The site considered here on the copper-binding lipoprotein NosL poses a problem of mixed chemistry. Aromatic and aliphatic side chains, which favor burial, lie close to glutamates, which need water or a polar partner, and most of them sit on loops. Our binder, a helical protein of 88 residues, has to accommodate both. All structures and outcomes below come from computation rather than measurement, and real binding may differ.

Target sequence: MRRLRLALALATVLLAAACGSGSGPEAPPPPPQAVTAESVGHYCGMTLNEHNGPKGQLFLTGRAAPVWFSSIKQVFAYTLLPEEPKTISAIYVNDMSTAGPDGAPDPAAWIDARQAVYVIEGRFIGGMGAEDAMPFSQRADAESFAQTHGGRVVSFADVPEAYVFAQ

Starting binder: GPAPADPDEAFAELREQIEKYYREFLSGKNQDTAYIQLLRVVRKYRDYITRAQRRQVAELLEERFRGRMPPDHLEKLKRIAMAGKGDD

Predicted starting complex, target first:
Amino acid sequence: MRRLRLALALATVLLAAACGSGSGPEAPPPPPQAVTAESVGHYCGMTLNEHNGPKGQLFLTGRAAPVWFSSIKQVFAYTLLPEEPKTISAIYVNDMSTAGPDGAPDPAAWIDARQAVYVIEGRFIGGMGAEDAMPFSQRADAESFAQTHGGRVVSFADVPEAYVFAQ
Amino acid sequence: GPAPADPDEAFAELREQIEKYYREFLSGKNQDTAYIQLLRVVRKYRDYITRAQRRQVAELLEERFRGRMPPDHLEKLKRIAMAGKGDD
Repeated sequence: MRRLRLALALATVLLAAACGSGSGPEAPPPPPQAVTAESVGHYCGMTLNEHNGPKGQLFLTGRAAPVWFSSIKQVFAYTLLPEEPKTISAIYVNDMSTAGPDGAPDPAAWIDARQAVYVIEGRFIGGMGAEDAMPFSQRADAESFAQTHGGRVVSFADVPEAYVFAQ
Repeated sequence: GPAPADPDEAFAELREQIEKYYREFLSGKNQDTAYIQLLRVVRKYRDYITRAQRRQVAELLEERFRGRMPPDHLEKLKRIAMAGKGDD
């Protein structure tokens, strides 16, 4: 009786600890959301559906709605500007590895921005009418893109601040 | 940009940059990044100009960009311009 209660109490404590850990500060990041007619670019103030280039979305900790970006340089600018919030739970970018001949990515194809590679300093004009960083899930696709359009392949961490803010 | 000792020179440079971004905006160029670029140039010069000049910068920003960027961004940009520390 006493040994069975102690074993049940231990099992209950272990189960409660596992349940408590699952509900604690380690909550998974929000999944990417689909672009809708209500998706307005944070910096451009225009709906994202009007542009063909890769988009970005960023989740602030504790917020269900993403911050939307009409270009990939804007995503980097947001992370670098001291005036923007820094409590970021997730960042997603469209995957240019899904792009067809028109250079438009699948609008539903989102990848973790921190896991992507980027073609920067190329000749390709993004959806906002200027050169942009082009994100890829596959390094081979990024290298092929750079051969065609110029630029160089870098990781998220290696995108230079001077490049992000250059005109 | 330089570290200008003369507030009037710093103010003239800041005004010229704001007018440059305004002309680009009107031409359709860089409309999506106007807030980013203006924020950076205001931050670069705001501590080298006088309080009266910072007020004039905020007025110029309102005059040029009202209705041309998200209202929350314009208000934040004006507040940041006014928050500079030079008062010579």

Each mutant carries one swap and is compared with the incumbent, the best design up to that point.

## Lys76 to His

Lys76 to His is predicted to weaken binding greatly. From the binder's fourth helix, lysine donates a hydrogen bond to the backbone of target Glu83. The mutant has no reliable placement on the target, perhaps because histidine is shorter and mostly uncharged, a poor substitute beside an acidic loop.

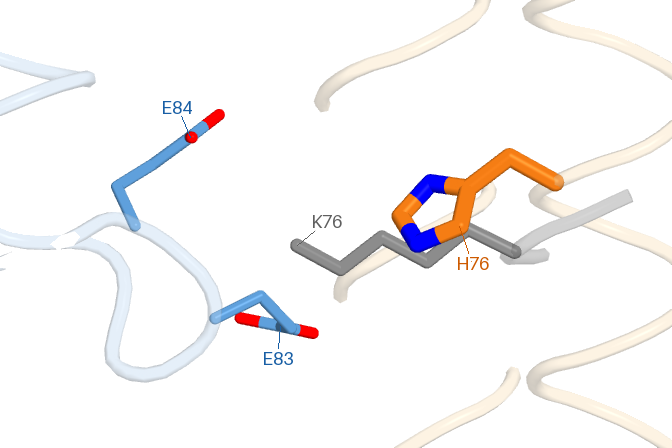
Binder Lys76 to His near target Glu83 and Glu84, with the old side chain in gray, the new in orange and target residues in blue. Dashes in these pictures mark polar contacts in a single prediction; the discussion ignores those that don't recur across predictions.

## Arg40 to Phe

In terms of predicted binding, Arg40 to Phe is a long step backward from the incumbent. This arginine, in the second helix, lies against target Leu81 and Phe165. Such neighbors might seem to invite an aromatic ring, yet the mutant's pose is uncertain. A flexible chain may fit where a rigid ring cannot.

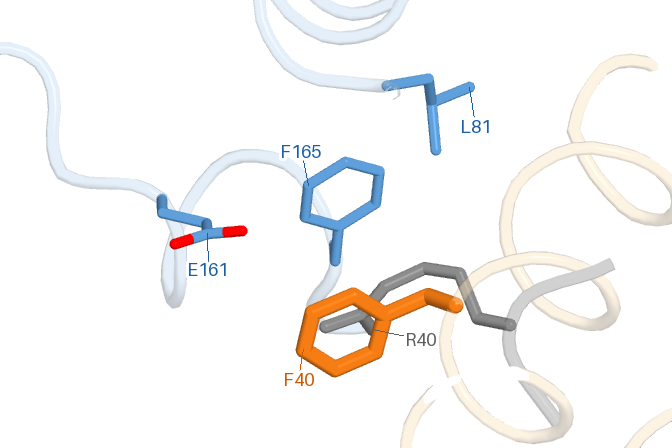
Binder Arg40 to Phe, with target Leu81, Glu161 and Phe165.

## Ile36 to Leu

According to the model, Ile36 to Leu sharply decreases binding. Isoleucine, also in the second helix, nestles among target Tyr43, Ala77, Leu81 and Phe165, whereas the leucine mutant finds no convincing arrangement. The two residues are isomers with different branch points, so this hydrophobic patch seems to select for shape.

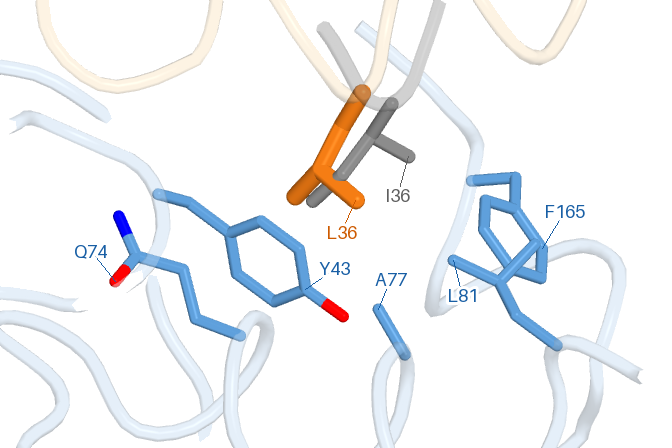
Binder Ile36 to Leu among target Tyr43, Ala77, Leu81 and Phe165.

## Asp32 to Trp

Asp32 to Trp is expected to weaken binding severely. The second-helix aspartate touches target Cys44 and Met128 and hydrogen-bonds to Gln74. With tryptophan, the complex cannot be modelled with confidence. The indole is probably too bulky, and it cannot accept a hydrogen bond as a carboxylate does.

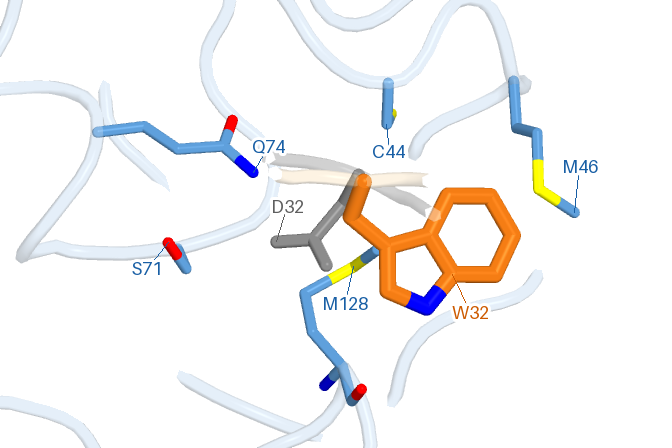
Binder Asp32 to Trp, with target Cys44, Gln74 and Met128.

## Leu39 to Ile

For modelled binding, Leu39 to Ile is an improvement over the incumbent. Leucine, in the second helix, contacts target Leu81 and Glu83, while isoleucine retains only Glu83. The contacts therefore do not explain the gain, though a subtle change in fit is possible. This mutant becomes the incumbent.

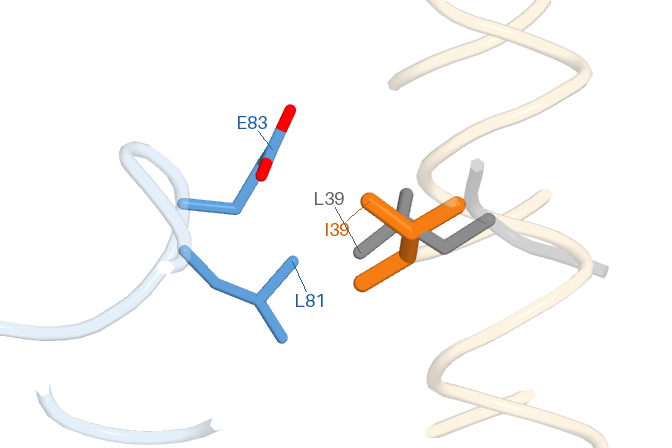
Binder Leu39 to Ile beside target Leu81 and Glu83.

## His73 to Gln

The model has His73 to Gln decreasing binding by a wide margin. In the incumbent, this fourth-helix histidine rests against target His42 and Tyr43 and hydrogen-bonds to the His42 backbone. The mutant has no dependable pose. Glutamine can also donate a hydrogen bond, so the missing ingredient may be the flat imidazole ring.

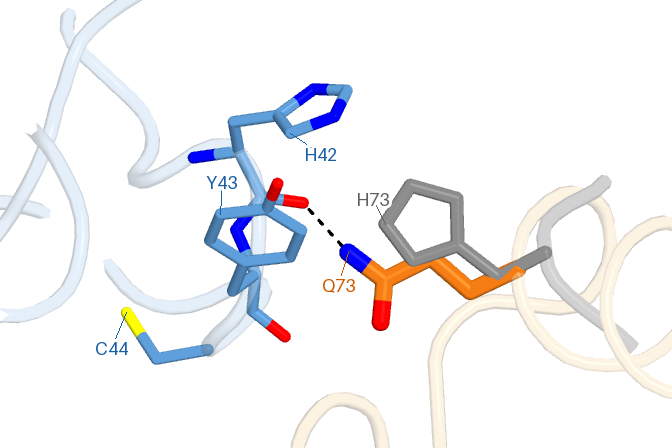
Binder His73 to Gln, with target His42, Tyr43 and Cys44.

## Asp32 to Glu

Asp32 to Glu greatly weakens predicted binding. Glutamate keeps the contact with target Met128 but gives up Cys44 and the hydrogen bond to Gln74. Further along the helix, binder Ile36 and Arg40 lose touch with target Leu81, while Ile39 gains it. The charge is unchanged, so one extra methylene apparently misplaces the carboxylate. Taken with tryptophan, this suggests little room for a longer side chain.

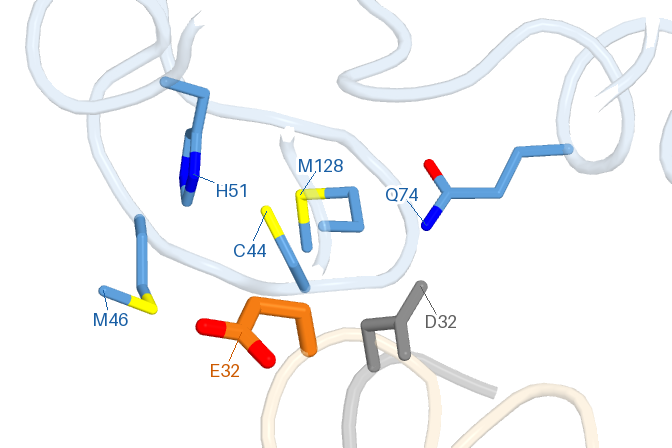
Binder Asp32 to Glu, with target Cys44, Gln74 and Met128.

## Lys76 to Tyr

In computed binding, Lys76 to Tyr falls far behind the incumbent. Here lysine lies along target Glu83, bonds to its backbone and forms a salt bridge with Glu84. Tyrosine yields no trustworthy complex. Like histidine, it replaces a flexible cation with a ring, which probably cannot serve these glutamates.

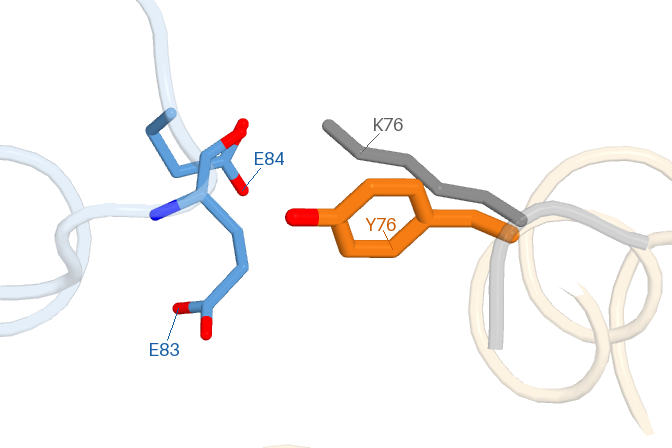
Binder Lys76 to Tyr, laid onto the earlier design's pose, near target Glu83 and Glu84.

## Pro70 to Met

According to the model, Pro70 to Met increases binding. Proline, in a binder loop, only grazes target Gly45; methionine settles against it, and binder Ile39 picks up a contact with target Leu81. Glycine leaves its backbone exposed, and a long, pliable side chain plausibly covers that surface better. The swap joins Ile39 in the incumbent.

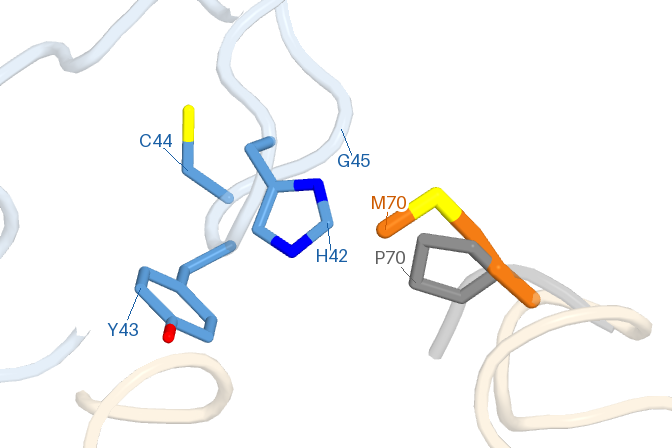
Binder Pro70 to Met, with target Gly45 and the neighboring His42, Tyr43 and Cys44.

## Ile39 to Lys

Ile39 to Lys is predicted to weaken binding drastically. Isoleucine now touches both target Leu81 and Glu83, and with lysine the binder's position becomes uncertain. A cation near a glutamate looks attractive, but it may be costly to shield that charge from water beside Leu81.

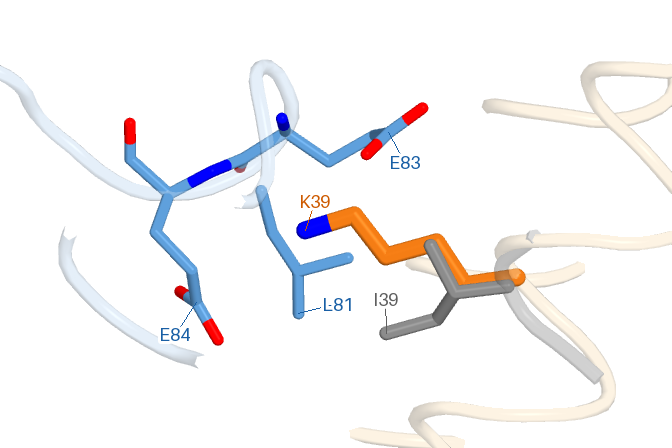
Binder Ile39 to Lys, laid onto the earlier design's pose, with target Leu81, Glu83 and Glu84.

## Arg43 to Phe

In terms of expected binding, Arg43 to Phe is a step backward. This second-helix arginine contacts target Pro82 and forms a salt bridge with Glu83. Phenylalanine touches both residues but cannot pair with the charge, and binder Lys76 also loses its hydrogen bond to the Glu83 backbone. Nonpolar contact seems not to repay these polar losses.

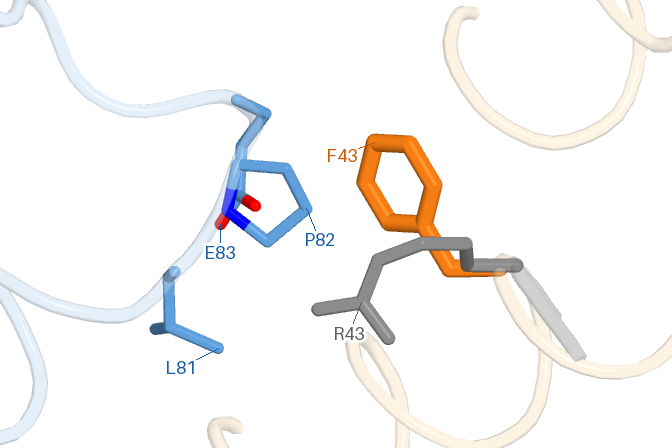
Binder Arg43 to Phe beside target Leu81, Pro82 and Glu83.

## Ile36 to Met

In the model, Ile36 to Met decreases binding steeply. The incumbent's isoleucine sits against target Tyr43 and Phe165, while the mutant has no well-defined pose. Methionine and leucine are both hydrophobic, but neither branches at the beta carbon, which may be what fits this patch.

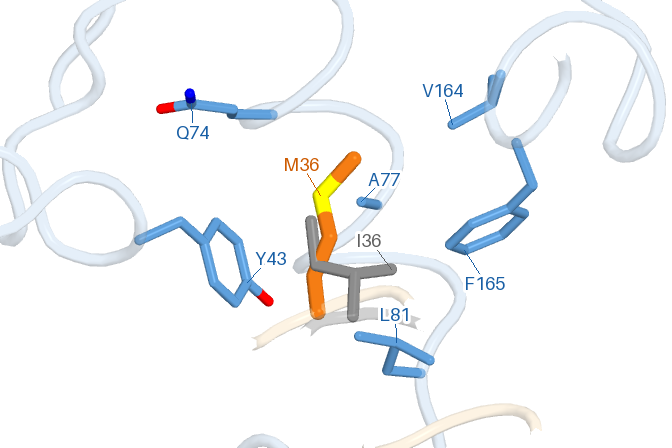
Binder Ile36 to Met among target Tyr43, Ala77, Leu81 and Phe165.

## Thr33 to Asn

Thr33 to Asn strengthens predicted binding. Both side chains, near the start of the second helix, merely brush target Gln167, so the contacts offer no explanation. Asn33 is carried forward with Ile39 and Met70.

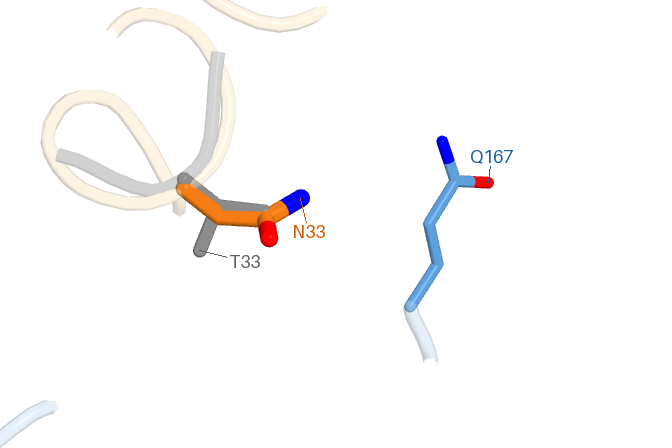
Binder Thr33 to Asn near target Gln167.

## Ala52 to Glu

For computed binding, Ala52 to Glu is neither a clear gain nor a clear loss. Neither residue at this third-helix position makes lasting contact with the target, so the new charge presumably faces solvent. The incumbent keeps alanine.

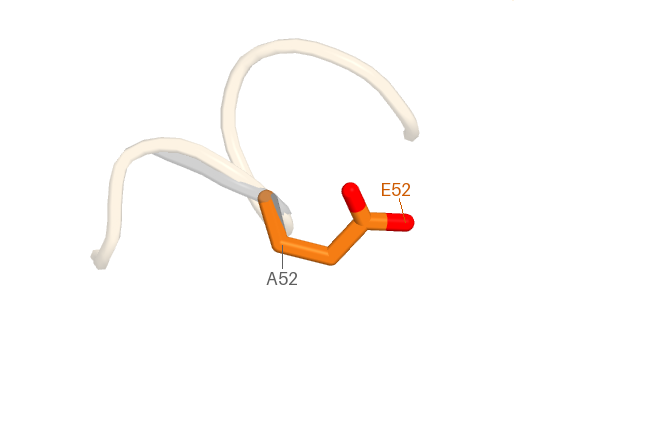
Binder Ala52 to Glu, with no target residue close enough to draw.

## Asp6 to Ser

According to the model, Asp6 to Ser leaves binding essentially unaffected. The position lies in the binder's N-terminal loop, where neither side chain engages the target steadily. Aspartate stays.

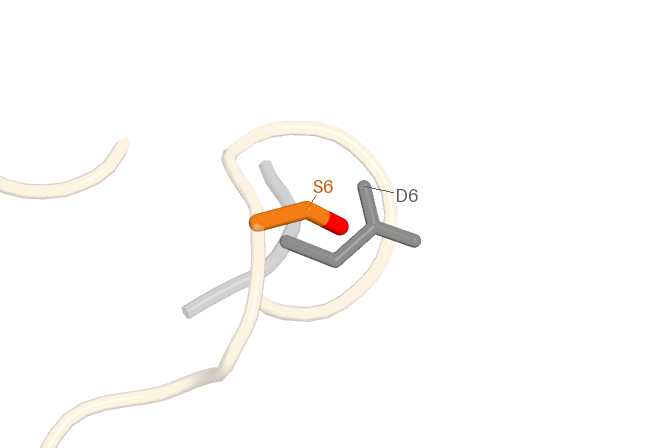
Binder Asp6 to Ser, with no target residue near enough to show.

## Lys76 to Asn

Lys76 to Asn is expected to weaken binding greatly. Lysine's backbone hydrogen bond to target Glu83 and salt bridge with Glu84 give way to an unreliable pose. Asparagine has no ring, so bulk alone cannot account for the results here. What histidine, tyrosine and asparagine all lack is a positive charge on a long, flexible chain.

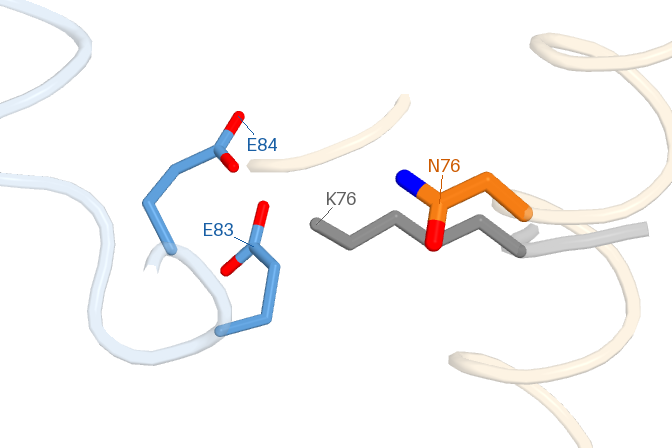
Binder Lys76 to Asn near target Glu83 and Glu84.

## Glu24 to Leu

In predicted binding, Glu24 to Leu is about level with the incumbent. Neither side chain on this part of the first helix holds a contact with the target. Binder Asp32 loses touch with target Met128, at no evident cost. The swap is not kept.

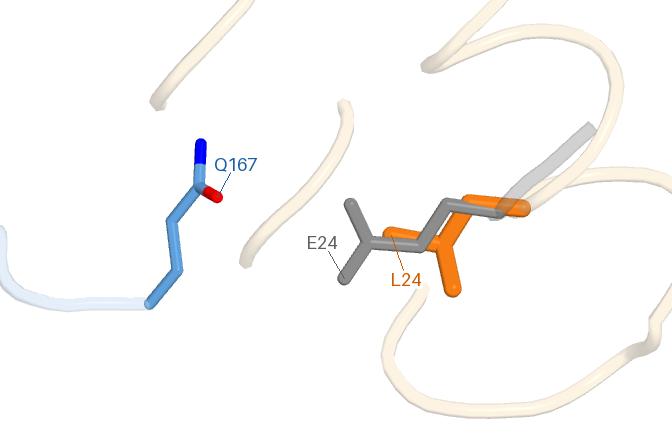
Binder Glu24 to Leu, with target Gln167.

## The resulting design

The best design combines Leu39 to Ile, Pro70 to Met and Thr33 to Asn. It is predicted to bind far better than the starting binder, with a confidently modelled interface.

Final binder: GPAPADPDEAFAELREQIEKYYREFLSGKNQDNAYIQLIRVVRKYRDYITRAQRRQVAELLEERFRGRMMPDHLEKLKRIAMAGKGDD

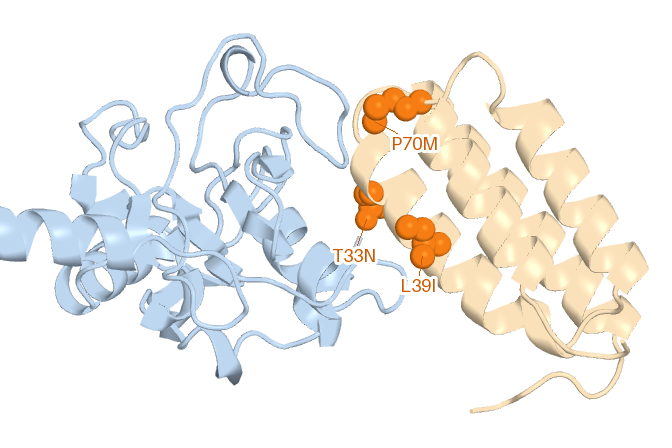
The whole final complex, with the target in pale blue, the binder in pale orange and the side chains that differ from the start as orange spheres.

What does NosL want from a binder? Along the second helix, the predictions favor closely matched shapes: a short carboxylate at 32 for target Gln74, isoleucine at 36 against Tyr43 and Phe165, and isoleucine at 39 and arginine at 40 beside Leu81. At the acidic loop they favor long cations, with binder Arg43 pairing with target Glu83 and binder Lys76 with Glu84. On the target loop from His42 to Gly45, they favor histidine at binder position 73 and methionine at 70. Asparagine is preferred at 33, for unclear reasons. Binder Tyr21, Tyr35, Gln37 and Ile80 also make contacts, but remain untested.

The predictions argue against lengthening residue 32, putting lysine at 39, or trading the interface cations for rings or, at 76, a short amide. Even conservative swaps at 36 and 73 are expected to be costly, while those at 6, 24 and 52, outside the interface, offer little.